The starting design is a nanobody modelled against the proteolytic subunit of the bacterial ATP-dependent Clp protease.

Target sequence: MIIPTIIEKNVGYDIFSRLLKDRIIFVGGREGEVDTASATMIIAQLLYLDAEDSEREINLYINSPGGLVTAGLAIYDTMQFIKAPITTICMGQAMSFGAVLLAAGSKGKRYALPHARIMIHQPLIWGGGISGQVTDIEIESNELRKNKEHLLDILAHHTGQDKEKIRQDSERNYYMSAQEAKAYGLIDEVLDLKK

Starting nanobody: QGQLVESGGGLVQPGGSLRLSCADAGDYVSRYTMAWYRQAPGKERELVARILTPGFTAYADFVKGRFTISRDNAKSTLYLQMNSLKPEDTAMYYCARDIGTKDLKLYWGQGTRVTVSA

Backbone model:
């Protein structure tokens, strides 16, 4: 993927670095996936902007199918740790951990564009599943259950929804429009496309 | 931070238009989320419109396309164009700046009165 370069006052920027000057961070790399590498980059940007000015909002633009729970939790914890308010905006999709990060924005500052799609579901294992001896499978299964309970707690906290309702809704993929996500408590407002 | 000063309120007939202005002496209009709120007698302040630092806007449902929030960064001024005004739009209108904390803190202007009556 070729990242566009711009020149401003004899300094070259890739487009993402230039937008970072405006306190804009994108959730998602080339594929939009939350993994260890992309999470580390997002965390570094969050910490940098908070240190630069902890009284100005950070804009977190989300277009992501989610990814690794531990990577997502690292971003989430950093968002809770820093002083700067965080505005989250879903542009396209906020699915799985993408939806968790969307809801984790500062209260009153969580948004979606009108055609955004938001989805919640329980943690899953992608690919070939769990392998090993019976004990190995039990260990991995128990870890997955713990992650599920943590995510349900986080979502209940940020949405105000009953934890058991979220458990039931997220048993399978639970897709929402921007307006439905607002009613659910994942966002605070749907943004207007008209000027 | 500088003072927010609203102007442009007044008496207008139903169906009429007004443009409210909010001058920000601190020159922070482009750096913070800005908003218009209103408060009718005996009611709580309610959000009318919000403009985020990147320029995205959000409106309360009761606006229904009648109002437009905008800003002129060169003049450090926030605007609210109000069209198709109704008697229920009668209220004190306040300019507000989000001062950038995670606590619920807004810096308020003094307000300008809008009265919509025959």
């Amino acid at each position: 993927m070729i990242i566009p370069t711009i020149i401003e006052k004899n300094v070259g920027y890739d487009i993402f670095s230039r937008l970072l000057k405006d306190r804009i961070i994108f959730v998602g790399g080339r594929e939009g996936e939350v993994d260890t590498a992309s999470a580390t980059m997002i965390i570094a940007q969050l910490l940098y902007l908070d240190a630069e000015d902890s009284e100005r909002e950070i804009n977190l633009y989300i277009n992501s199918p989610g990814g690794l729970v531990t990577a997502g939790l690292a971003i989430y914890d950093t968002m809770q740790f820093i002083k700067a308010p965080i505005t989250t905006i879903c542009m396209g999709q906020a699915m799985s951990f993408g939806a968790v990060l969307l809801a984790a924005g500062s209260k009153g500052k969580r948004y979606a564009l009108p055609h955004a799609r938001i989805m919640i579901h329980q943690p899953l294992i992608w690919g070939g599943g769990i392998s090993g001896q019976v004990t190995d499978i039990e260990i991995e299964s128990n870890e997955l259950r713990k992650n599920k309970e943590h995510l349900l707690d986080i979502l209940a906290h940020h949405t105000g929804q009953d934890k058991e309702k979220i458990r039931q809704d997220s048993e399978r993929n639970y897709y929402m429009s921007a307006q439905e996500a607002k009613a659910y408590g994942l966002i605070d407002e749907v943004l207007d496309l008209k000027k | 931070q500088g003072q927010l000063v609203e102007s442009g309120g007044g008496l207008v007939q139903p169906g009429g238009s007004l443009r409210l202005s909010c001058a920000d002496a601190g020159d922070y209009v482009s750096r913070y989320t800005m908003a218009w709120y209103r408060q009718a007698p005996g009611k709580e302040r309610e959000l009318v419109a919000r403009i985020l630092t990147p320029g995205f806007t959000a409106y309360a449902d009761f606006v229904k396309g009648r109002f437009t929030i905008s800003r002129d960064n060169a003049k450090s001024t926030l605007y609210l164009q109000m069209n198709s005004l109704k008697p229920e739009d009668t209220a004190m209108y306040y300019c507000a700046r989000d001062i950038g904390t995670k606590d619920l803190k807004l810096y308020w202007g003094q307000g300008t009165r809008v009265t919509v009556s025959a």

Residues are numbered sequentially along each chain, not by an antibody scheme. All structures and binding effects here come from computation rather than experiment.

The nanobody's CDR2 lies across the target's strands: L52 rests on target Y111, F56 covers target I89, M91, L113 and L191, and R50 and T53 supply hydrogen bonds. In CDR3, D98 forms a salt bridge with target K109, while K102 hydrogen-bonds to the target's backbone. Each mutant is built on and compared with the best design so far, the incumbent.

Q: What does L52V+G100L, in CDR2 and CDR3, do?

A: The mutant ranks worse and is dropped. Valine still meets target Y111, while position 100 trades faint contact with target E55 and P85 for faint contact with K109. Binder T53 gains contacts with target N59 and Y61 but loses its hydrogen bond to E57. Either replacement could be responsible.

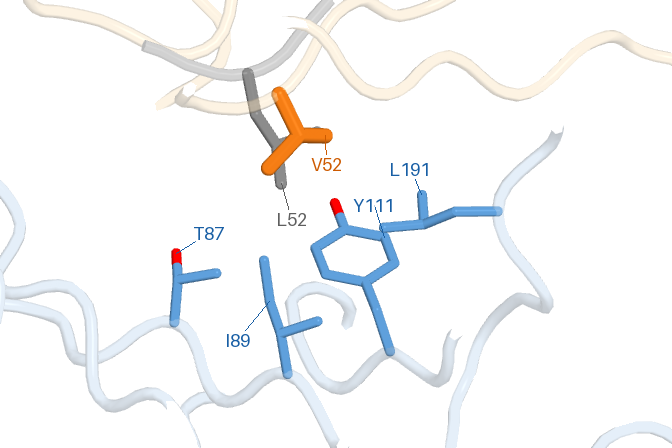
L52V near target T87, I89, Y111 and L191, with the old side chain gray, the new one orange and target residues blue. Dashes in these pictures mark polar contacts in a single prediction; the text counts only contacts that most of the models share.

Q: How does R50Y+D98Y fare, with tyrosines replacing charges in CDR2 and CDR3?

A: It comes out far behind in the prediction and is discarded. R50 hydrogen-bonds to target Y111 and the G108 backbone, and D98 pairs with target K109. Bulky, neutral rings may be poor substitutes, but the mutant cannot be placed reliably on the target, and the two effects cannot be separated.

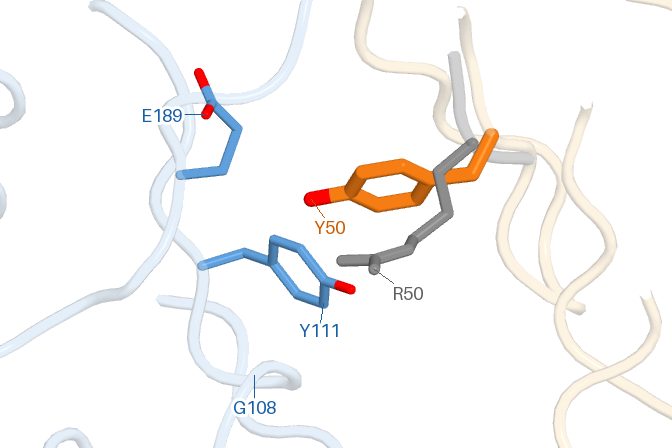
R50Y beside target G108, Y111 and E189.

Q: What if T57G removes a CDR2 side chain?

A: The ranking hardly moves, so threonine stays. Both residues form a backbone-to-backbone hydrogen bond with target D192. That bond needs no side chain, which suggests that threonine's adds little.

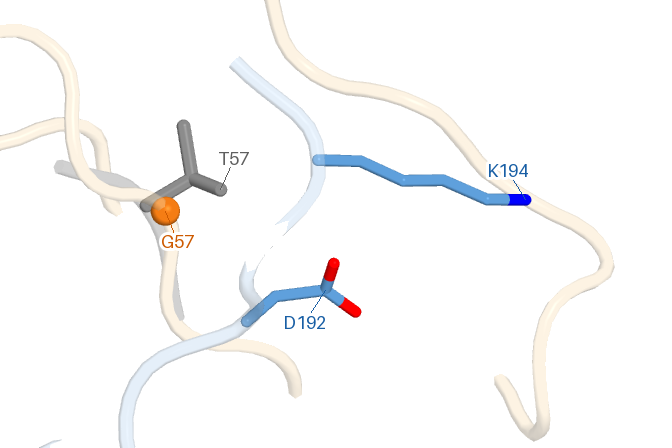
T57G with target D192 and K194.

Q: What follows from L52Q, which makes a CDR2 side chain polar?

A: It is predicted to destabilize the complex greatly, and leucine is retained. No trustworthy binding arrangement emerges for the mutant. Leucine lies against target Y111, so a plausible inference is that glutamine's amide, costly to bury without hydrogen-bond partners, suits this spot poorly.

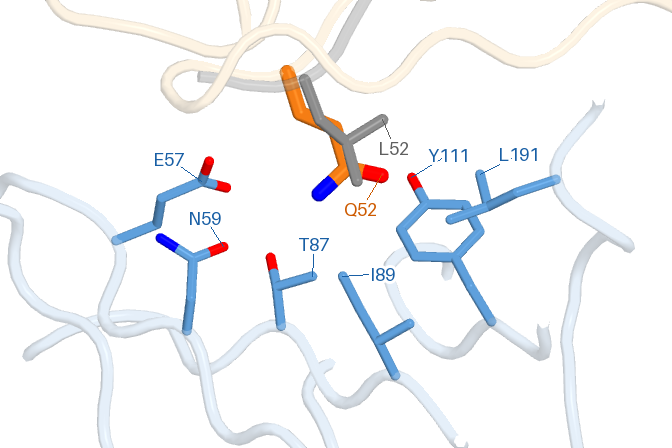
L52Q among target E57, N59, T87, I89, Y111 and L191.

Q: How does T57F, an aromatic replacement in CDR2, compare?

A: It ranks better and becomes the incumbent. The backbone bond to target D192 survives, and phenylalanine now lies along the target's tail from D192 to K195. Binder Y59 adds a backbone hydrogen bond to target D192, and both Y59 and binder T68 touch target K195. The ring probably helps by covering surface that threonine and glycine cannot reach.

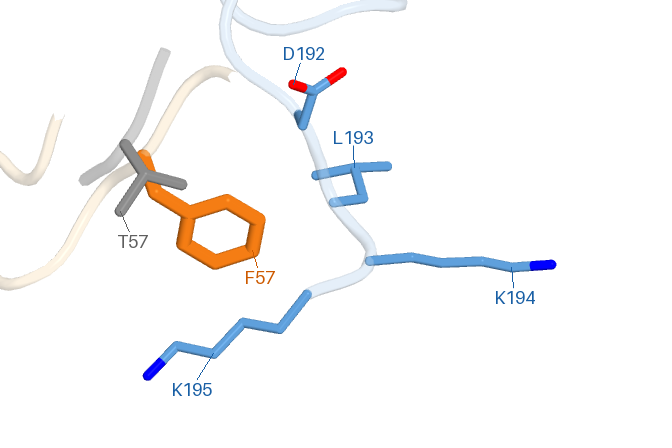
T57F alongside target D192, L193, K194 and K195.

Q: And F57R, which puts a positive charge at the same position?

A: Arginine comes out behind in the prediction, so F57 remains. It keeps the bond to target D192 and hydrogen-bonds to the K195 backbone, but its packing shrinks to K195 alone. Binder Y59 also loses its new contacts. A broad ring seems to fit this tail better than a flexible, charged chain.

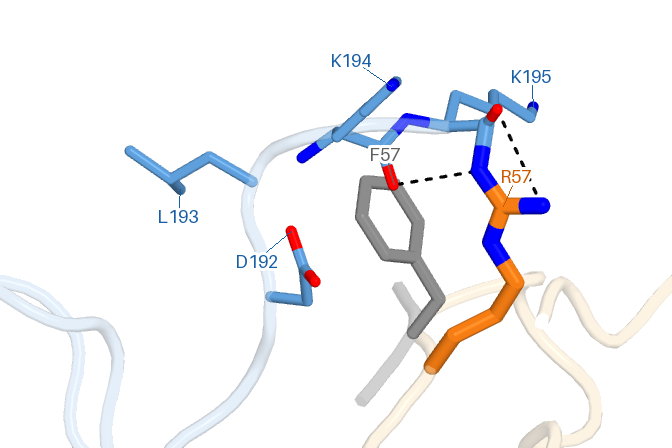
F57R with target residues D192 through K195.

Q: What is the effect of R31H+D103E, in CDR1 and CDR3?

A: The pair is predicted to stabilize the complex, and both replacements carry forward. Histidine settles against target R56, which the like-charged arginine only grazes. The longer glutamate reaches target K107, whereas aspartate has no lasting contact. Binder R50 gains a salt bridge to target E189, and binder D98 and G100 engage target K109 further, although binder Y32 and K102 shed contacts. Both replacements plausibly suit their positive neighbours, but neither can be credited alone.

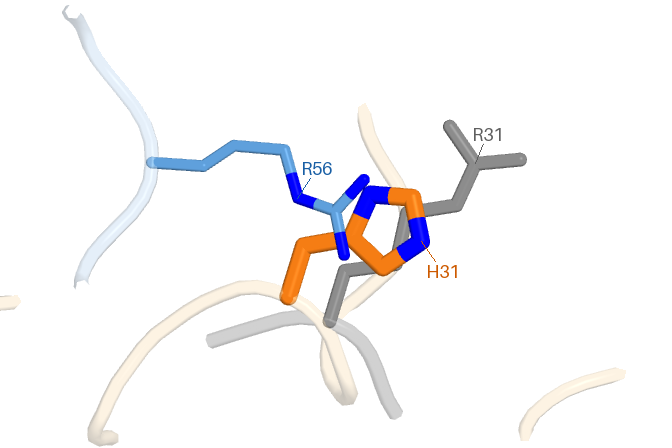
R31H next to target R56.

Q: What happens when F57T+E103D restores two starting residues?

A: This mutant ranks far worse, and the incumbent stands. Threonine hydrogen-bonds to the backbone of target K194 but gives up the ring's packing, while aspartate loses touch with target K107. The salt bridge from binder R50 and tail contacts from binder Y59 also go. The result fits the earlier gains without showing each reversal's share.

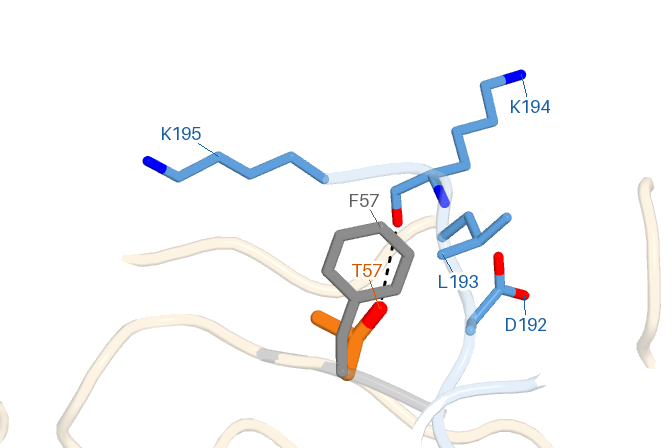
F57T beside target D192, L193, K194 and K195.

Q: Where does Y32K, in CDR1, land?

A: It ranks about level and is not adopted. Tyrosine only brushes target E55, whereas lysine hydrogen-bonds to that residue's backbone. Meanwhile binder T53 loses its hold on target E57, so gain and loss may cancel.

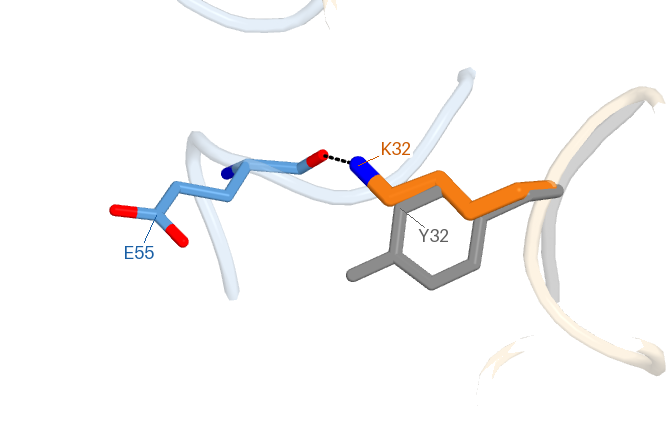
Y32K near target E55.

Q: What does A58L, a larger side chain in CDR2, bring?

A: Leucine comes out ahead in the prediction and joins the incumbent. It keeps alanine's contacts with target E189 and L191 and extends to Y111, probably filling space beside that ring. Binder R50 switches from packing against target Y111 to hydrogen-bonding with it, and gives up its salt bridge to E189.

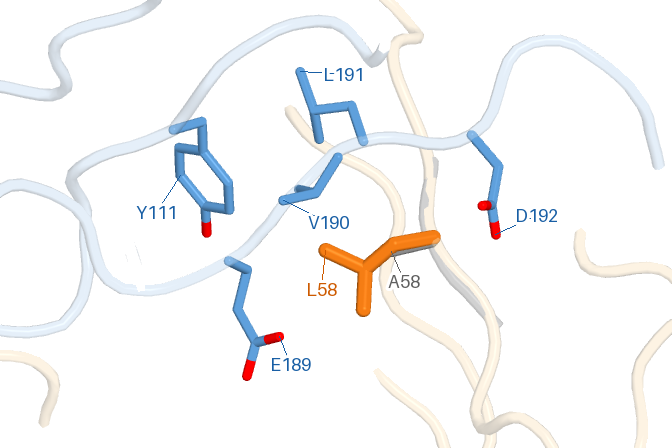
A58L among target Y111, E189, V190, L191 and D192.

Q: How does the design respond to P54V in CDR2?

A: The prediction is essentially unchanged, and proline stays. Proline touches target N59 and Y61, while valine touches I24 and N59. One small nonpolar contact apparently substitutes for another.

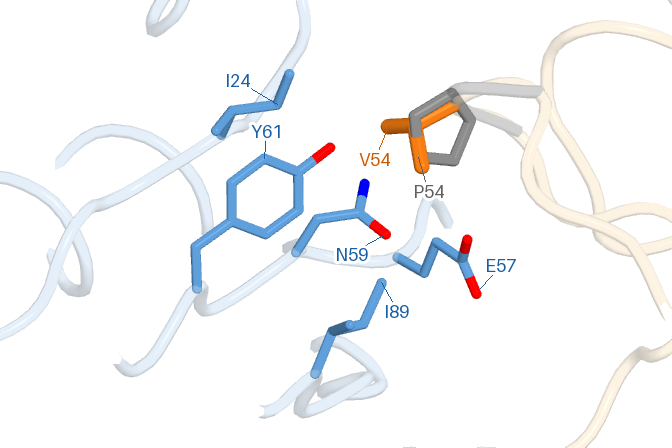
P54V with target I24, E57, N59, Y61 and I89.

Q: What about Y32K+D98S, spanning CDR1 and CDR3?

A: Together they are predicted to destabilize the complex substantially, so neither is kept. Lysine again bonds to the backbone of target E55, and binder T53 again lets go of target E57. Serine replaces aspartate's like-charge approach to E57 with a hydrogen bond, but forfeits the salt bridge and packing with target K109. Since Y32K alone is neutral on the previous incumbent, losing K109 is the likelier cause.

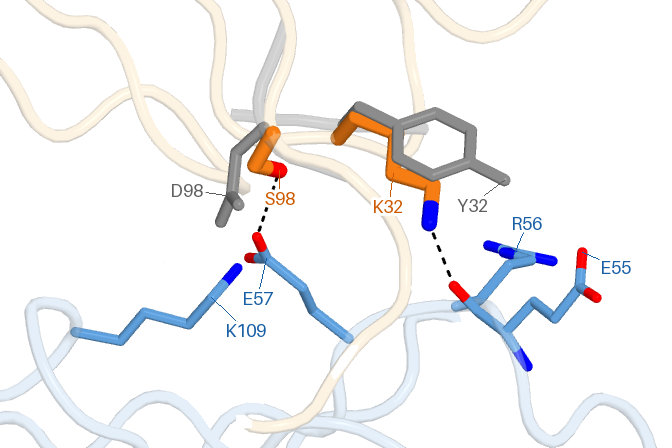
Y32K+D98S near target E55, R56, E57 and K109.

Q: What comes of F56L, from aromatic to aliphatic in CDR2?

A: The two designs rank about equally, leaving F56 in place. Leucine holds target I89 and L191 but no longer reaches Y61, M91 or L113. The retained contacts may be the ones that matter most in this hydrophobic patch.

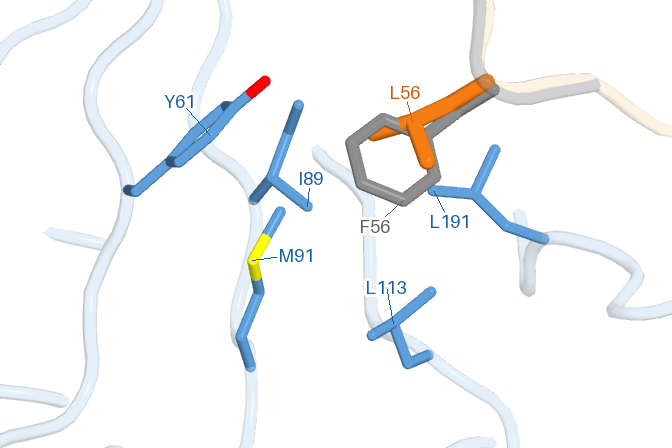
F56L against target Y61, I89, M91, L113 and L191.

Q: How does T101G, in CDR3, turn out?

A: It comes out neither clearly ahead nor behind, and T101 is kept. The position's backbone hydrogen bond moves from target S106 to K109. Binder G100 loses its own bond to K109, and binder K102 gains contact with target K83, so the loop seems to rearrange at little net cost.

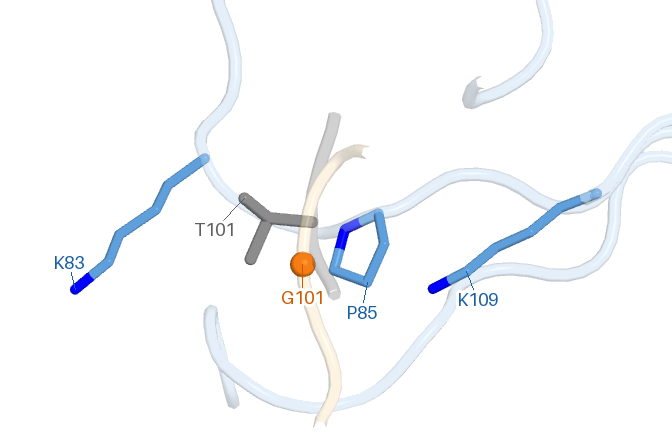
T101G with target K83, P85 and K109.

Q: What results from F57T+L58A, returning two CDR2 neighbours to their starting residues?

A: The mutant falls far behind in the prediction and is set aside. Threonine bonds to the target's backbone at D192 and K194 but lacks the ring's packing, and alanine falls short of target Y111. Binder R50 and Y59 lose their hydrogen bonds to target Y111 and D192. Because T57F and A58L each help when introduced alone, both reversals probably contribute.

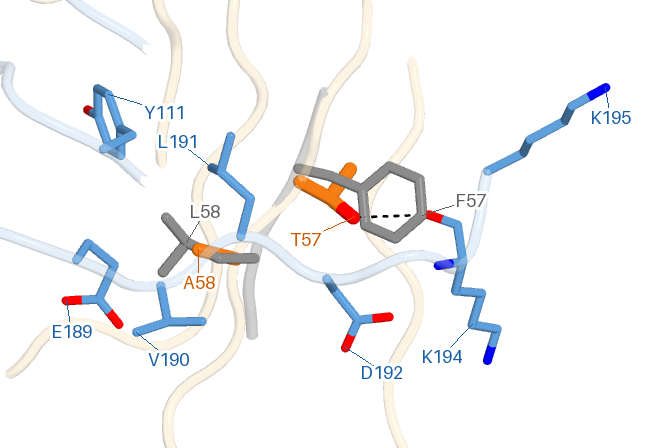
F57T+L58A beside target Y111, E189, L191, D192, K194 and K195.

The best design overall carries R31H+T57F+A58L+D103E. It ranks far better than the start, and its interface is predicted with confidence.

Final nanobody: QGQLVESGGGLVQPGGSLRLSCADAGDYVSHYTMAWYRQAPGKERELVARILTPGFFLYADFVKGRFTISRDNAKSTLYLQMNSLKPEDTAMYYCARDIGTKELKLYWGQGTRVTVSA

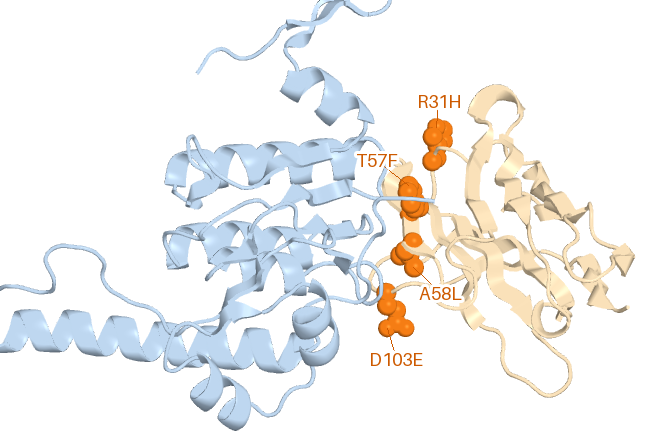
The whole final complex, with the target pale blue, the binder pale orange and side chains that differ from the start as orange spheres.

Against this target, the predictions favor a CDR2 that lays nonpolar side chains over the strands and tail. That means leucines at binder positions 52 and 58 against target Y111 and L191, and phenylalanine at 57 along target D192 to K194. Binder position 56 accepts phenylalanine or leucine, and 54 accepts proline or valine. Around this core, binder R50 and T53 provide hydrogen bonds.

In CDR3, the predictions favor acidic residues facing the target's lysines: D98 at target K109, and E103 at target K107. The support for E103, as for binder H31 beside target R56, comes only from combined replacements.

They disfavor glutamine at binder position 52, a small residue or arginine in place of F57, and the combinations that remove D98 or pair V52 with L100. An added hydrogen bond is no assurance of better predicted binding, especially when it costs broad packing or a salt bridge.